Side chains at a nanobody–thioesterase interface

The target is an acyl-CoA thioesterase from Streptomyces: MNAFLHGVTVRWSDMNAYAIVGDAAIASYIEEACGALVMKLAHHAIPSSGPTPRLAYLTLRQHIDYHRPLHWQAEPLIISLRVLRIRPSAVELHALVDCADTPFAEAHVLSACWNTTRRRPHLIDSAQRAVLTDYLTHRGGTPLSQGSISTLHVTMTSPETHTPTSHPQNREPKDPGKSGAAAAIRSGDPF

The starting binder is a nanobody: QVQLVESGGGLVQPGGSLRLSCAASGITFSRSLAGWYRQAPGKQRELVARSFSSGNTFYADSVKGRFTISRDNDKSTVYLQMNSLKPEDTAVYYCNIRVYNLYRGSSQNSWGQGTQVTVSS

Backbone model:
């Protein structure tokens, strides 16, 4: 199994009053690693003799589980990315935020290839698809479900280590009991 | 069996240069984290430089601008080019190759035997 590995240094400004890295900062580390992968894809894009389309990889969905509070670290964090699935115009990624063999957070990311000029999805070309295939997970299933990833890390992220929020910021429940979240609504995803 | 063969250490005058090499066998080098640590007498081992597969690198503040880590995946080798050496760079330098196992939430660390670098006038 091949992972795309990116290093991120924890910045002093990322910490809250308790000297714990904030949840938004952790999301930014994941975004930075995804950006590095996108830059690698851009270097492998098929050249065009006409006007070059303005392509972007946009995050459509990100689900982050915070397993442990992250304190300042002298050594860089290791952000590991794996490709769970390659869609015609999108890629599903798994991200793990790790330091010293301790997972602090993980995420599932849906990233879409987007033509910014035409404002529509763009098919991932064969060269970029080949690069993404190098990181494709073959063990643990191709789609790797959230439960499967959680199972791989259960011994490292046991609830008795931390409360379900994992952050001393006293996060409120994220489900306000709102109705209307239906699977049919989610199928409106254009990818 | 993982084997790491380090070379390139030695005695050098202040301001001089050395290039350390660490050749790895028995692992898939292109999938590994490659780095250099050092340990001076009476001090704890510290990370000097690390190369990530994304292409970015890490350097300790004390060596930024003077040291450069590089890798050659075809030769399964990681290098540390050390320029403008100072007496405080005197230490045993260790190659570290880390294979990250996502299924178990752990990594396997392989260490070289260490190579002495001495910077003295």
């Amino acid at each position: 199994m091949n992972a795309f590995l990116h290093g991120v240094t924890v910045r002093w400004s990322d910490m809250n009053a308790y000297a714990i890295v904030g949840d938004a900062a952790i999301a930014s580390y994941i975004e930075e690693a995804c950006g590095a992968l996108v830059m690698k894809l851009a270097h492998h894009a098929i050249p065009s003799s006409g006007p070059t389309p303005r392509l972007a990889y946009l995050t459509l969905r990100q689900h982050i589980d915070y397993h442990r509070p992250l304190h300042w670290q002298a050594e860089p964090l290791i952000i590991s990315l794996r490709v769970l699935r390659i869609r015609p115009s999108a890629v599903e990624l798994h991200a793990l935020v790790d330091c010293a063999d301790t997972p602090f957070a993980e995420a599932h990311v849906l990233s879409a290839c987007w033509n910014t000029t035409r404002r529509r999805p763009h098919l991932i070309d064969s060269a970029q698809r080949a690069v993404l295939t190098d990181y494709l997970t073959h063990r643990g299933g191709t789609p790797l479900s959230q439960g499967s990833i959680s199972t791989l890390h259960v011994t490292m992220t046991s609830p008795e280590t931390h409360t379900p929020t994992s952050h001393p910021q006293n996060r409120e429940p994220k489900d306000p009991g709102k109705s209307g979240a239906a699977a049919a609504i989610r199928s409106g995803d254009p990818f | 069996q993982v084997q790491l063969v380090e070379s390139g250490g030695g005695l050098v005058q202040p301001g001089g240069s050395l290039r350390l090499s660490c050749a790895a066998s028995g692992i898939t080098f292109s999938r590994s984290l490659a780095g250099w640590y050092r340990q001076a007498p009476g001090k704890q081992r510290e990370l000097v430089a690390r190369s990530f597969s994304s292409g970015n690198t890490f350097y300790a503040d004390s060596v930024k601008g003077r040291f450069t880590i590089s890798r050659d995946n075809d030769k399964s080798t990681v290098y540390l080019q050390m320029n403008s050496l100072k007496p405080e760079d005197t230490a045993v330098y260790y190659c570290n190759i880390r294979v990250y196992n996502l299924y178990r939430g752990s990594s396997q660390n392989s260490w070289g035997q260490g190579t002495q670098v001495t910077v003295s006038s």

The site centers on the target's strand F4 to G7 and nearby P76 and I78, with E75, R82, D98 and D101 supplying charge. The binder's CDR2 loop lies along that strand, CDR1 meets the target's N-terminus, and CDR3 reaches toward D98 and D101. Numbering is sequential along each chain rather than by an antibody scheme.

All structures and binding effects here are computed, and none is measured. Each candidate is built from and compared with the template, the best design so far.

We begin with F58L and S106K. In CDR2, F58 rests on target P76, while S106 in CDR3 grazes target D101. Following these replacements, predicted binding is greatly reduced. No reliable pose emerges. Leucine may suit the proline less well than a ring does, but the lysine could equally be responsible.

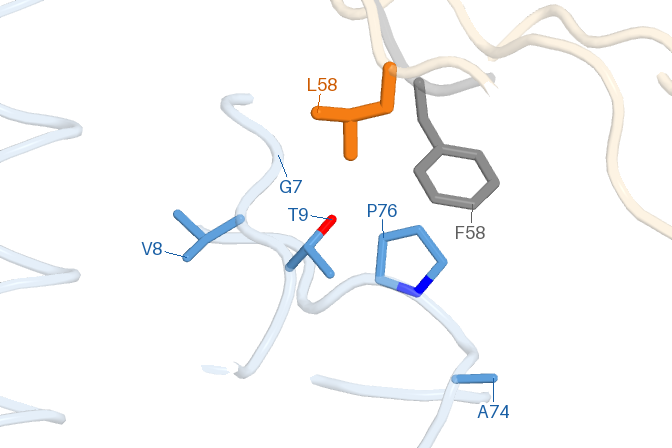
F58L near target G7, T9 and P76, with the old side chain gray, the new one orange and target residues blue. Throughout, dashed lines are the polar contacts of just the one model drawn; the text counts only contacts that most of the models share.

Next come F58Y and Y103F. F58 lies on target P76, and Y103 in CDR3 lies against target R139. With this pair, the binder is predicted to grip about as well as before. Y58 keeps the proline contact, suggesting that either ring serves, while F103 finds no lasting partner. The template stays.

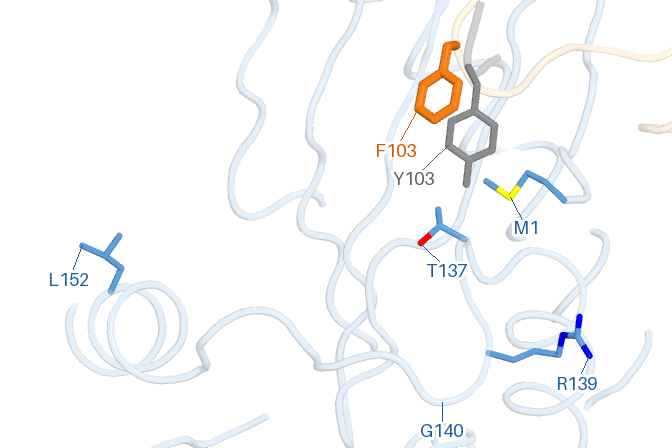
Y103F near target T137 and R139.

S54T alters a CDR2 serine that packs against target F4 and H6 and hydrogen-bonds to H6 and the L5 backbone. Its predicted effect on binding is strongly unfavorable. The model cannot place the candidate with confidence. Threonine keeps the hydroxyl and adds only a methyl group, so space here is probably tight.

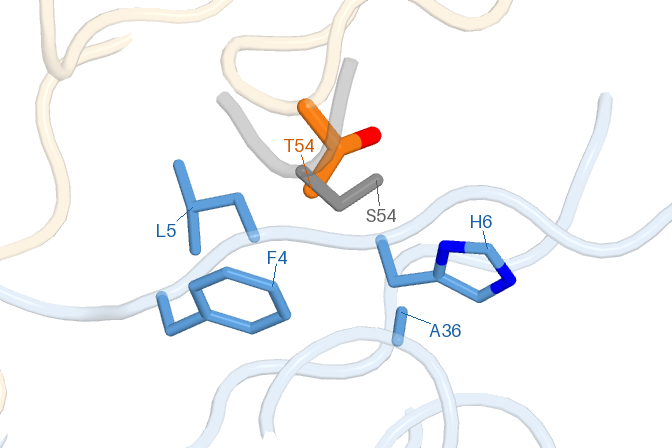
S54T near target F4, L5 and H6.

Consider F52Y with N56G, both in CDR2. F52 covers target L5, H6, G7 and P76, while N56 leans on target H6 and hydrogen-bonds to the G7 backbone. This candidate's predicted affinity seems far lower than the template's, and its pose is uncertain. The added hydroxyl may crowd the strand, or glycine may loosen the loop.

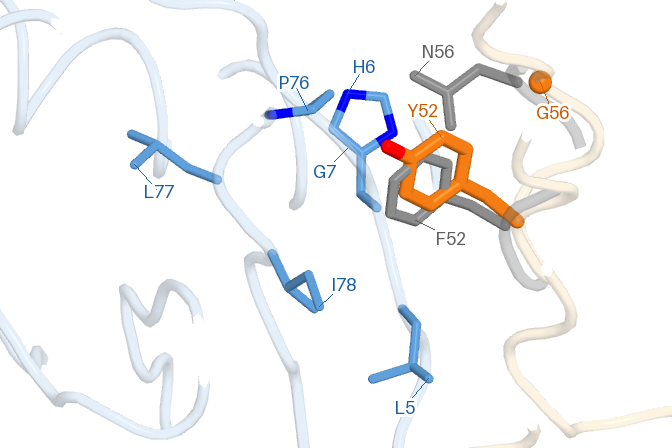
F52Y and N56G near target L5, H6, G7 and P76.

Another candidate combines S53D and N56S. S53 in CDR2 hydrogen-bonds to the target's L5 backbone, and N56 meets target H6 and G7. The predicted binding call is a loss. D53 keeps the backbone pairing and reaches target Y135, but S56 no longer packs on H6, and the binder's S54 loses a bond to L5. A weaker hold on the strand may explain the result.

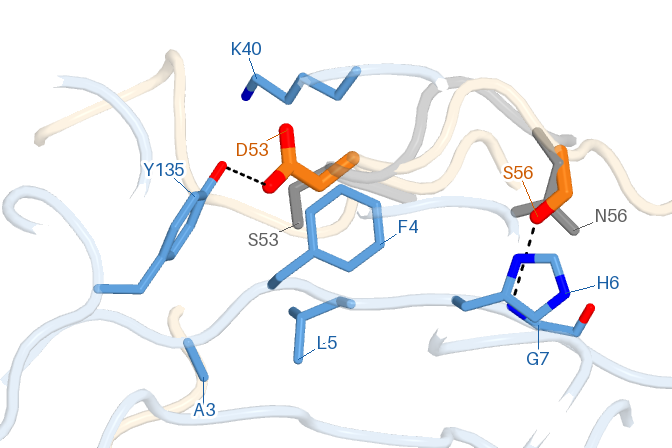
S53D and N56S near target L5, H6, G7 and Y135.

F52R and F58R exchange the two rings that flank target P76. Following these replacements, computed binding is sharply reduced, with no dependable pose. Flexible, charged side chains are presumably poor substitutes on this largely nonpolar patch, though we cannot divide the effect between them.

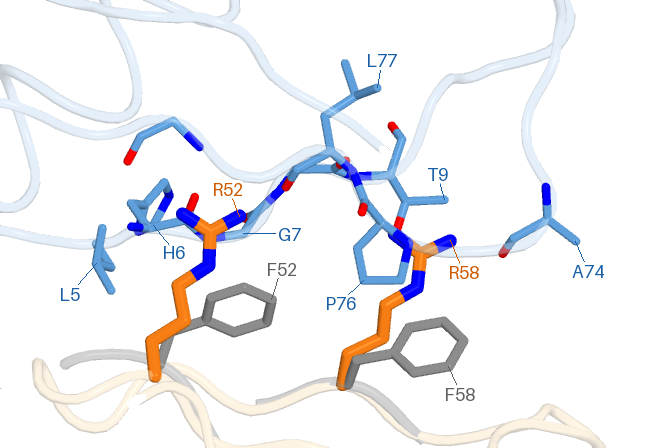
F52R and F58R, laid onto the template's pose, near target L5, H6, G7 and P76.

Now take N56L and N109L. N56 contacts target H6 and G7, and N109 in CDR3 only brushes target D101. With these leucines, the binder is expected to grip much worse. No convincing complex forms in the model. Leucine cannot make the side-chain hydrogen bonds of asparagine, but the cause remains unresolved.

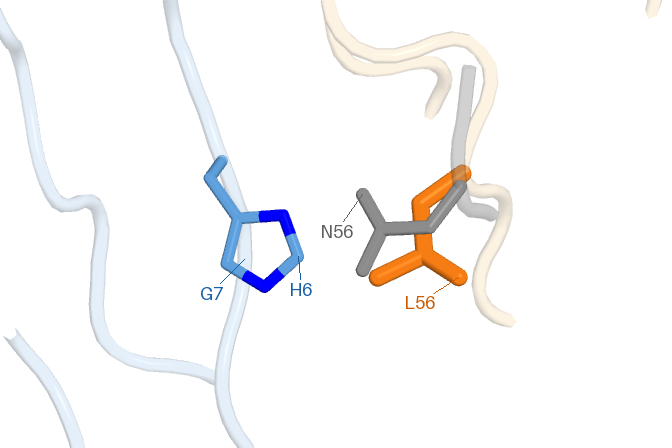
N56L near target H6 and G7.

S54Q puts a longer polar side chain where serine meets target F4, L5 and H6. The predicted effect is heavily unfavorable, and the binder's placement is unreliable. Glutamine can form hydrogen bonds, but it likely cannot fit where serine makes them.

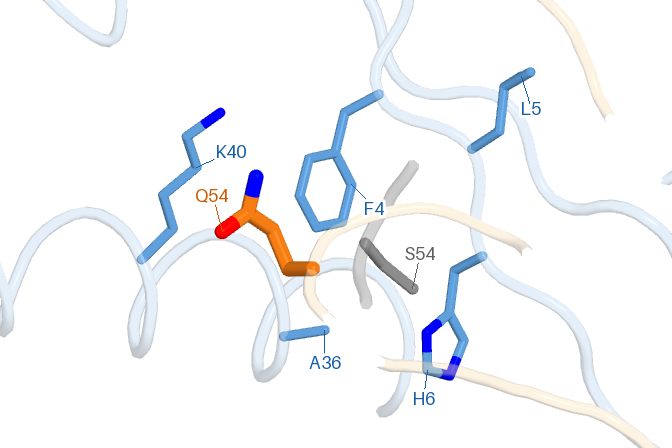
S54Q near target F4, L5, H6 and K40.

In F58M with R98M, the binder exchanges a ring on target P76 and a CDR3 arginine that forms a salt bridge with target D101. Affinity appears lower than the template's in the prediction. M58 spreads over target G7, V8, T9 and P76, but M98 has no steady partner, and the binder's F52 leaves P76. These losses may outweigh the methionine's reach and a new salt bridge from binder R31 to target D134.

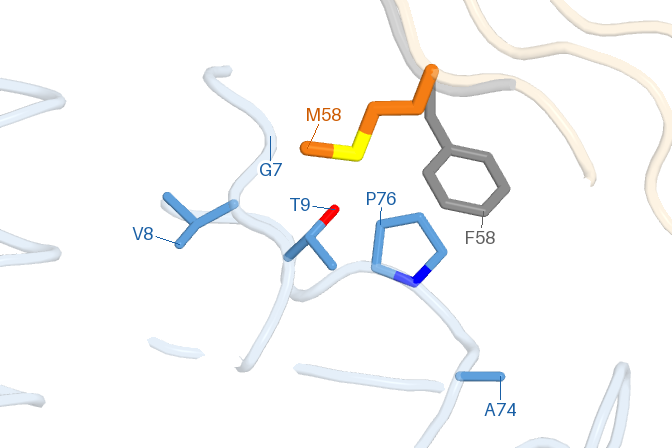
F58M near target G7, V8, T9 and P76.

S54V removes the hydroxyl from the serine bonded to target L5 and H6. The computed binding call is a loss. The binder shifts, and V54 lies against target K40 instead. A branched, nonpolar side chain apparently cannot take serine's place, although the contacts do not explain why valine costs less than threonine.

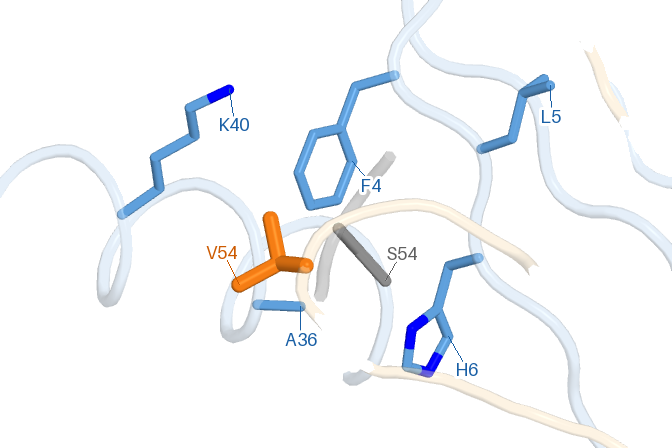
S54V near target F4, L5, H6 and K40.

R31N shortens a CDR1 residue that lies against target M1 and N2. Following this replacement, predicted binding is enhanced. N31 hydrogen-bonds to the M1 backbone, and a compact neutral amide may suit the chain end better than a long cation. This candidate becomes the template.

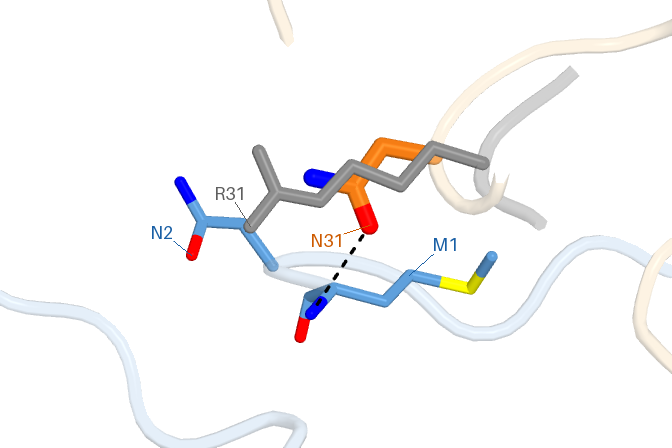
R31N near target M1 and N2.

R98Y replaces an arginine that, in this template, only skims target I78, A100 and D101. With tyrosine, the binder is predicted to grip worse. Y98 does pack against I78, so added contact is not enough. Since the candidate with methionine here also lost ground, positive charge near target D98 and D101 may matter.

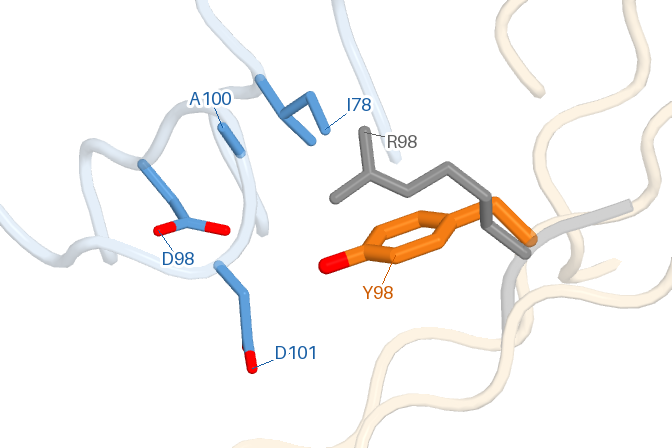
R98Y near target I78, D98, A100 and D101.

Next, S53H is paired with R104S. S53 bonds to the target's L5 backbone, while R104 in CDR3 grazes target L144. The modelled effect on binding is strongly unfavorable. H53 adds a bond to the target's A3 backbone, but S104 has no stable contact. The binder also loses R50's salt bridge to target E75, S54's side-chain bond to target L5 and N56's packing on target H6. The bulky histidine may unsettle CDR2, though its effect is not isolated.

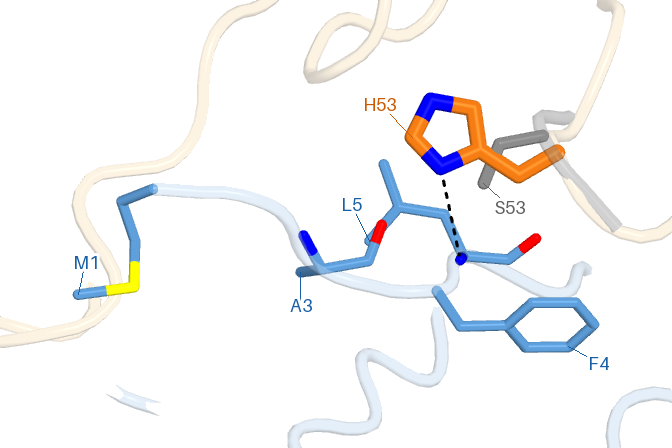
S53H near target A3, F4 and L5.

L102D and N109S both fall in CDR3. L102 packs against target A3 and R82, and N109 lightly touches target D101. This candidate's predicted affinity seems higher than the template's. Yet D102 only brushes R82, S109 has no lasting contact, and the binder's N31 loses its bond to target M1. The contacts do not explain the gain, although an acid near R82 could be electrostatically helpful. Both replacements enter the template.

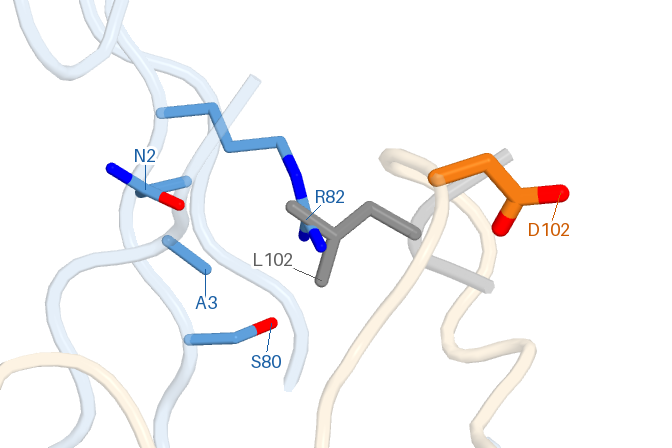
L102D near target A3 and R82.

S53T adds a methyl group to the serine bonded to the target's L5 backbone. The predicted binding call is a gain. T53 keeps the backbone pairing, hydrogen-bonds to the backbones of both A3 and L5, and packs against L5. Elsewhere, binder S30, Y37 and Y103 gain contacts with target N2, E75 and T137, respectively. Threonine seems to fill a little space while preserving the hydroxyl's role, and it joins the template.

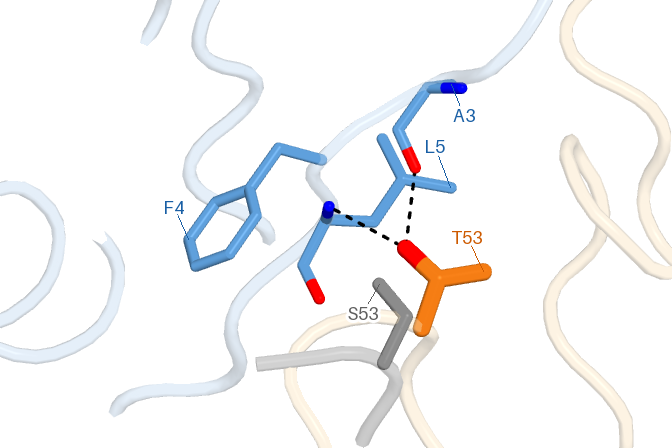
S53T near target A3, F4 and L5.

N56T changes the asparagine that rests on target H6 and bonds to the G7 backbone. Following this replacement, predicted binding is greatly reduced. T56 instead bonds to H6 and packs on G7, while binder Y37 and Y103 lose packing on target E75 and L144. Branching close to the backbone may disturb how the loop sits.

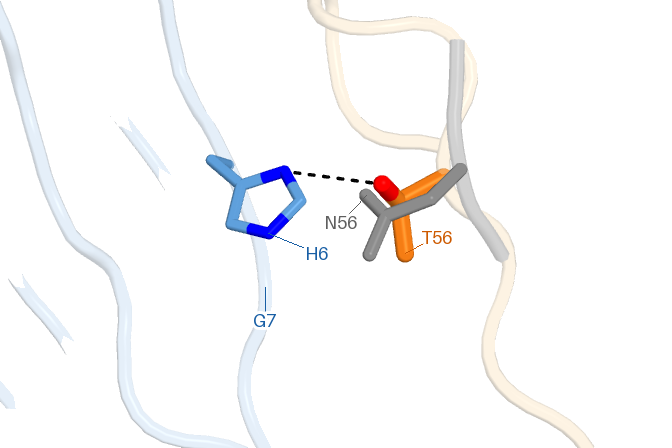
N56T near target H6 and G7.

N56W puts a large ring in place of that same asparagine beside target H6 and G7. With tryptophan, the binder is expected to grip about the same. W56 covers H6, G7 and P76, which may offset both the lost G7 hydrogen bond and a lost salt bridge from binder R104 to target E106. The template is unchanged.

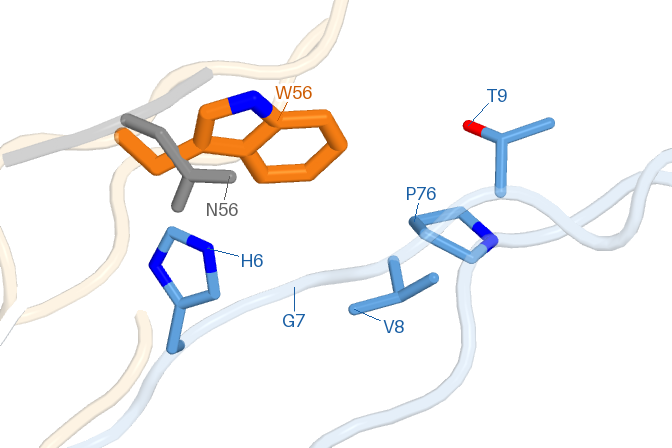
N56W near target H6, G7 and P76.

S54D brings a charge to the serine's place against target F4, L5 and H6. The computed effect is severely unfavorable. The binder moves, D54 has no steady contact, and binder F52 comes away from target L5 and P76. A carboxylate is probably too large and too costly to bury here, and it cannot donate serine's hydrogen bond.

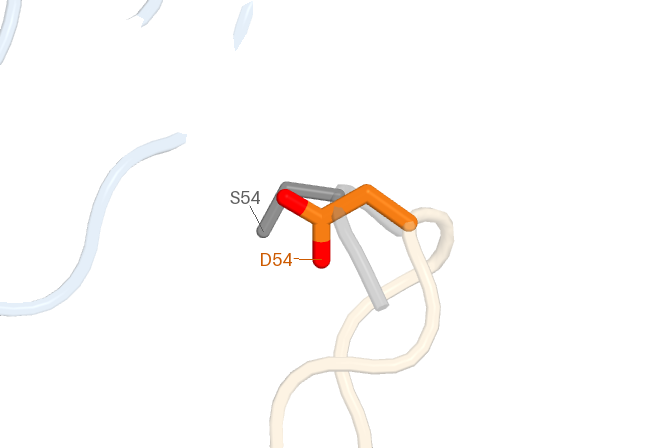
S54D, with the template laid onto the new pose and no target residue close enough to be drawn.

The best design carries R31N, S53T, L102D and N109S. It has a confidently modelled interface and is predicted to bind far better than the starting nanobody: QVQLVESGGGLVQPGGSLRLSCAASGITFSNSLAGWYRQAPGKQRELVARSFTSGNTFYADSVKGRFTISRDNDKSTVYLQMNSLKPEDTAVYYCNIRVYNDYRGSSQSSWGQGTQVTVSS

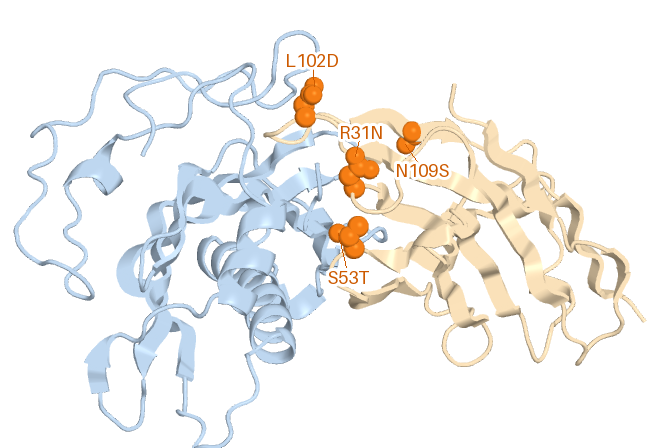
The final complex, with the target pale blue, the binder pale orange and side chains that differ from the start as orange spheres.

The predictions favor a binder whose CDR2 fits closely along the target's F4 to G7 strand. That means threonine at binder position 53 and serine at 54, where threonine, glutamine, valine and aspartate all fare worse. Position 56 takes asparagine for its hydrogen bond or tryptophan for its broad packing. Around target P76, the preference appears to be phenylalanine at binder position 52 and phenylalanine or tyrosine at 58, though these positions were changed only in pairs of replacements.

Around this core, the favored design sets L33 and Y100 against target L5 and I78, and Y103 against target R82, H94, T137 and L144. Binder R50, R104 and S107 supply polar partners for target E75, E106 and D101. The predictions also favor asparagine at binder position 31, arginine at 98, and D102 with S109 as a pair. They argue against bulk or charge at 54, threonine at 56, and trading away the existing strand contacts for new ones elsewhere.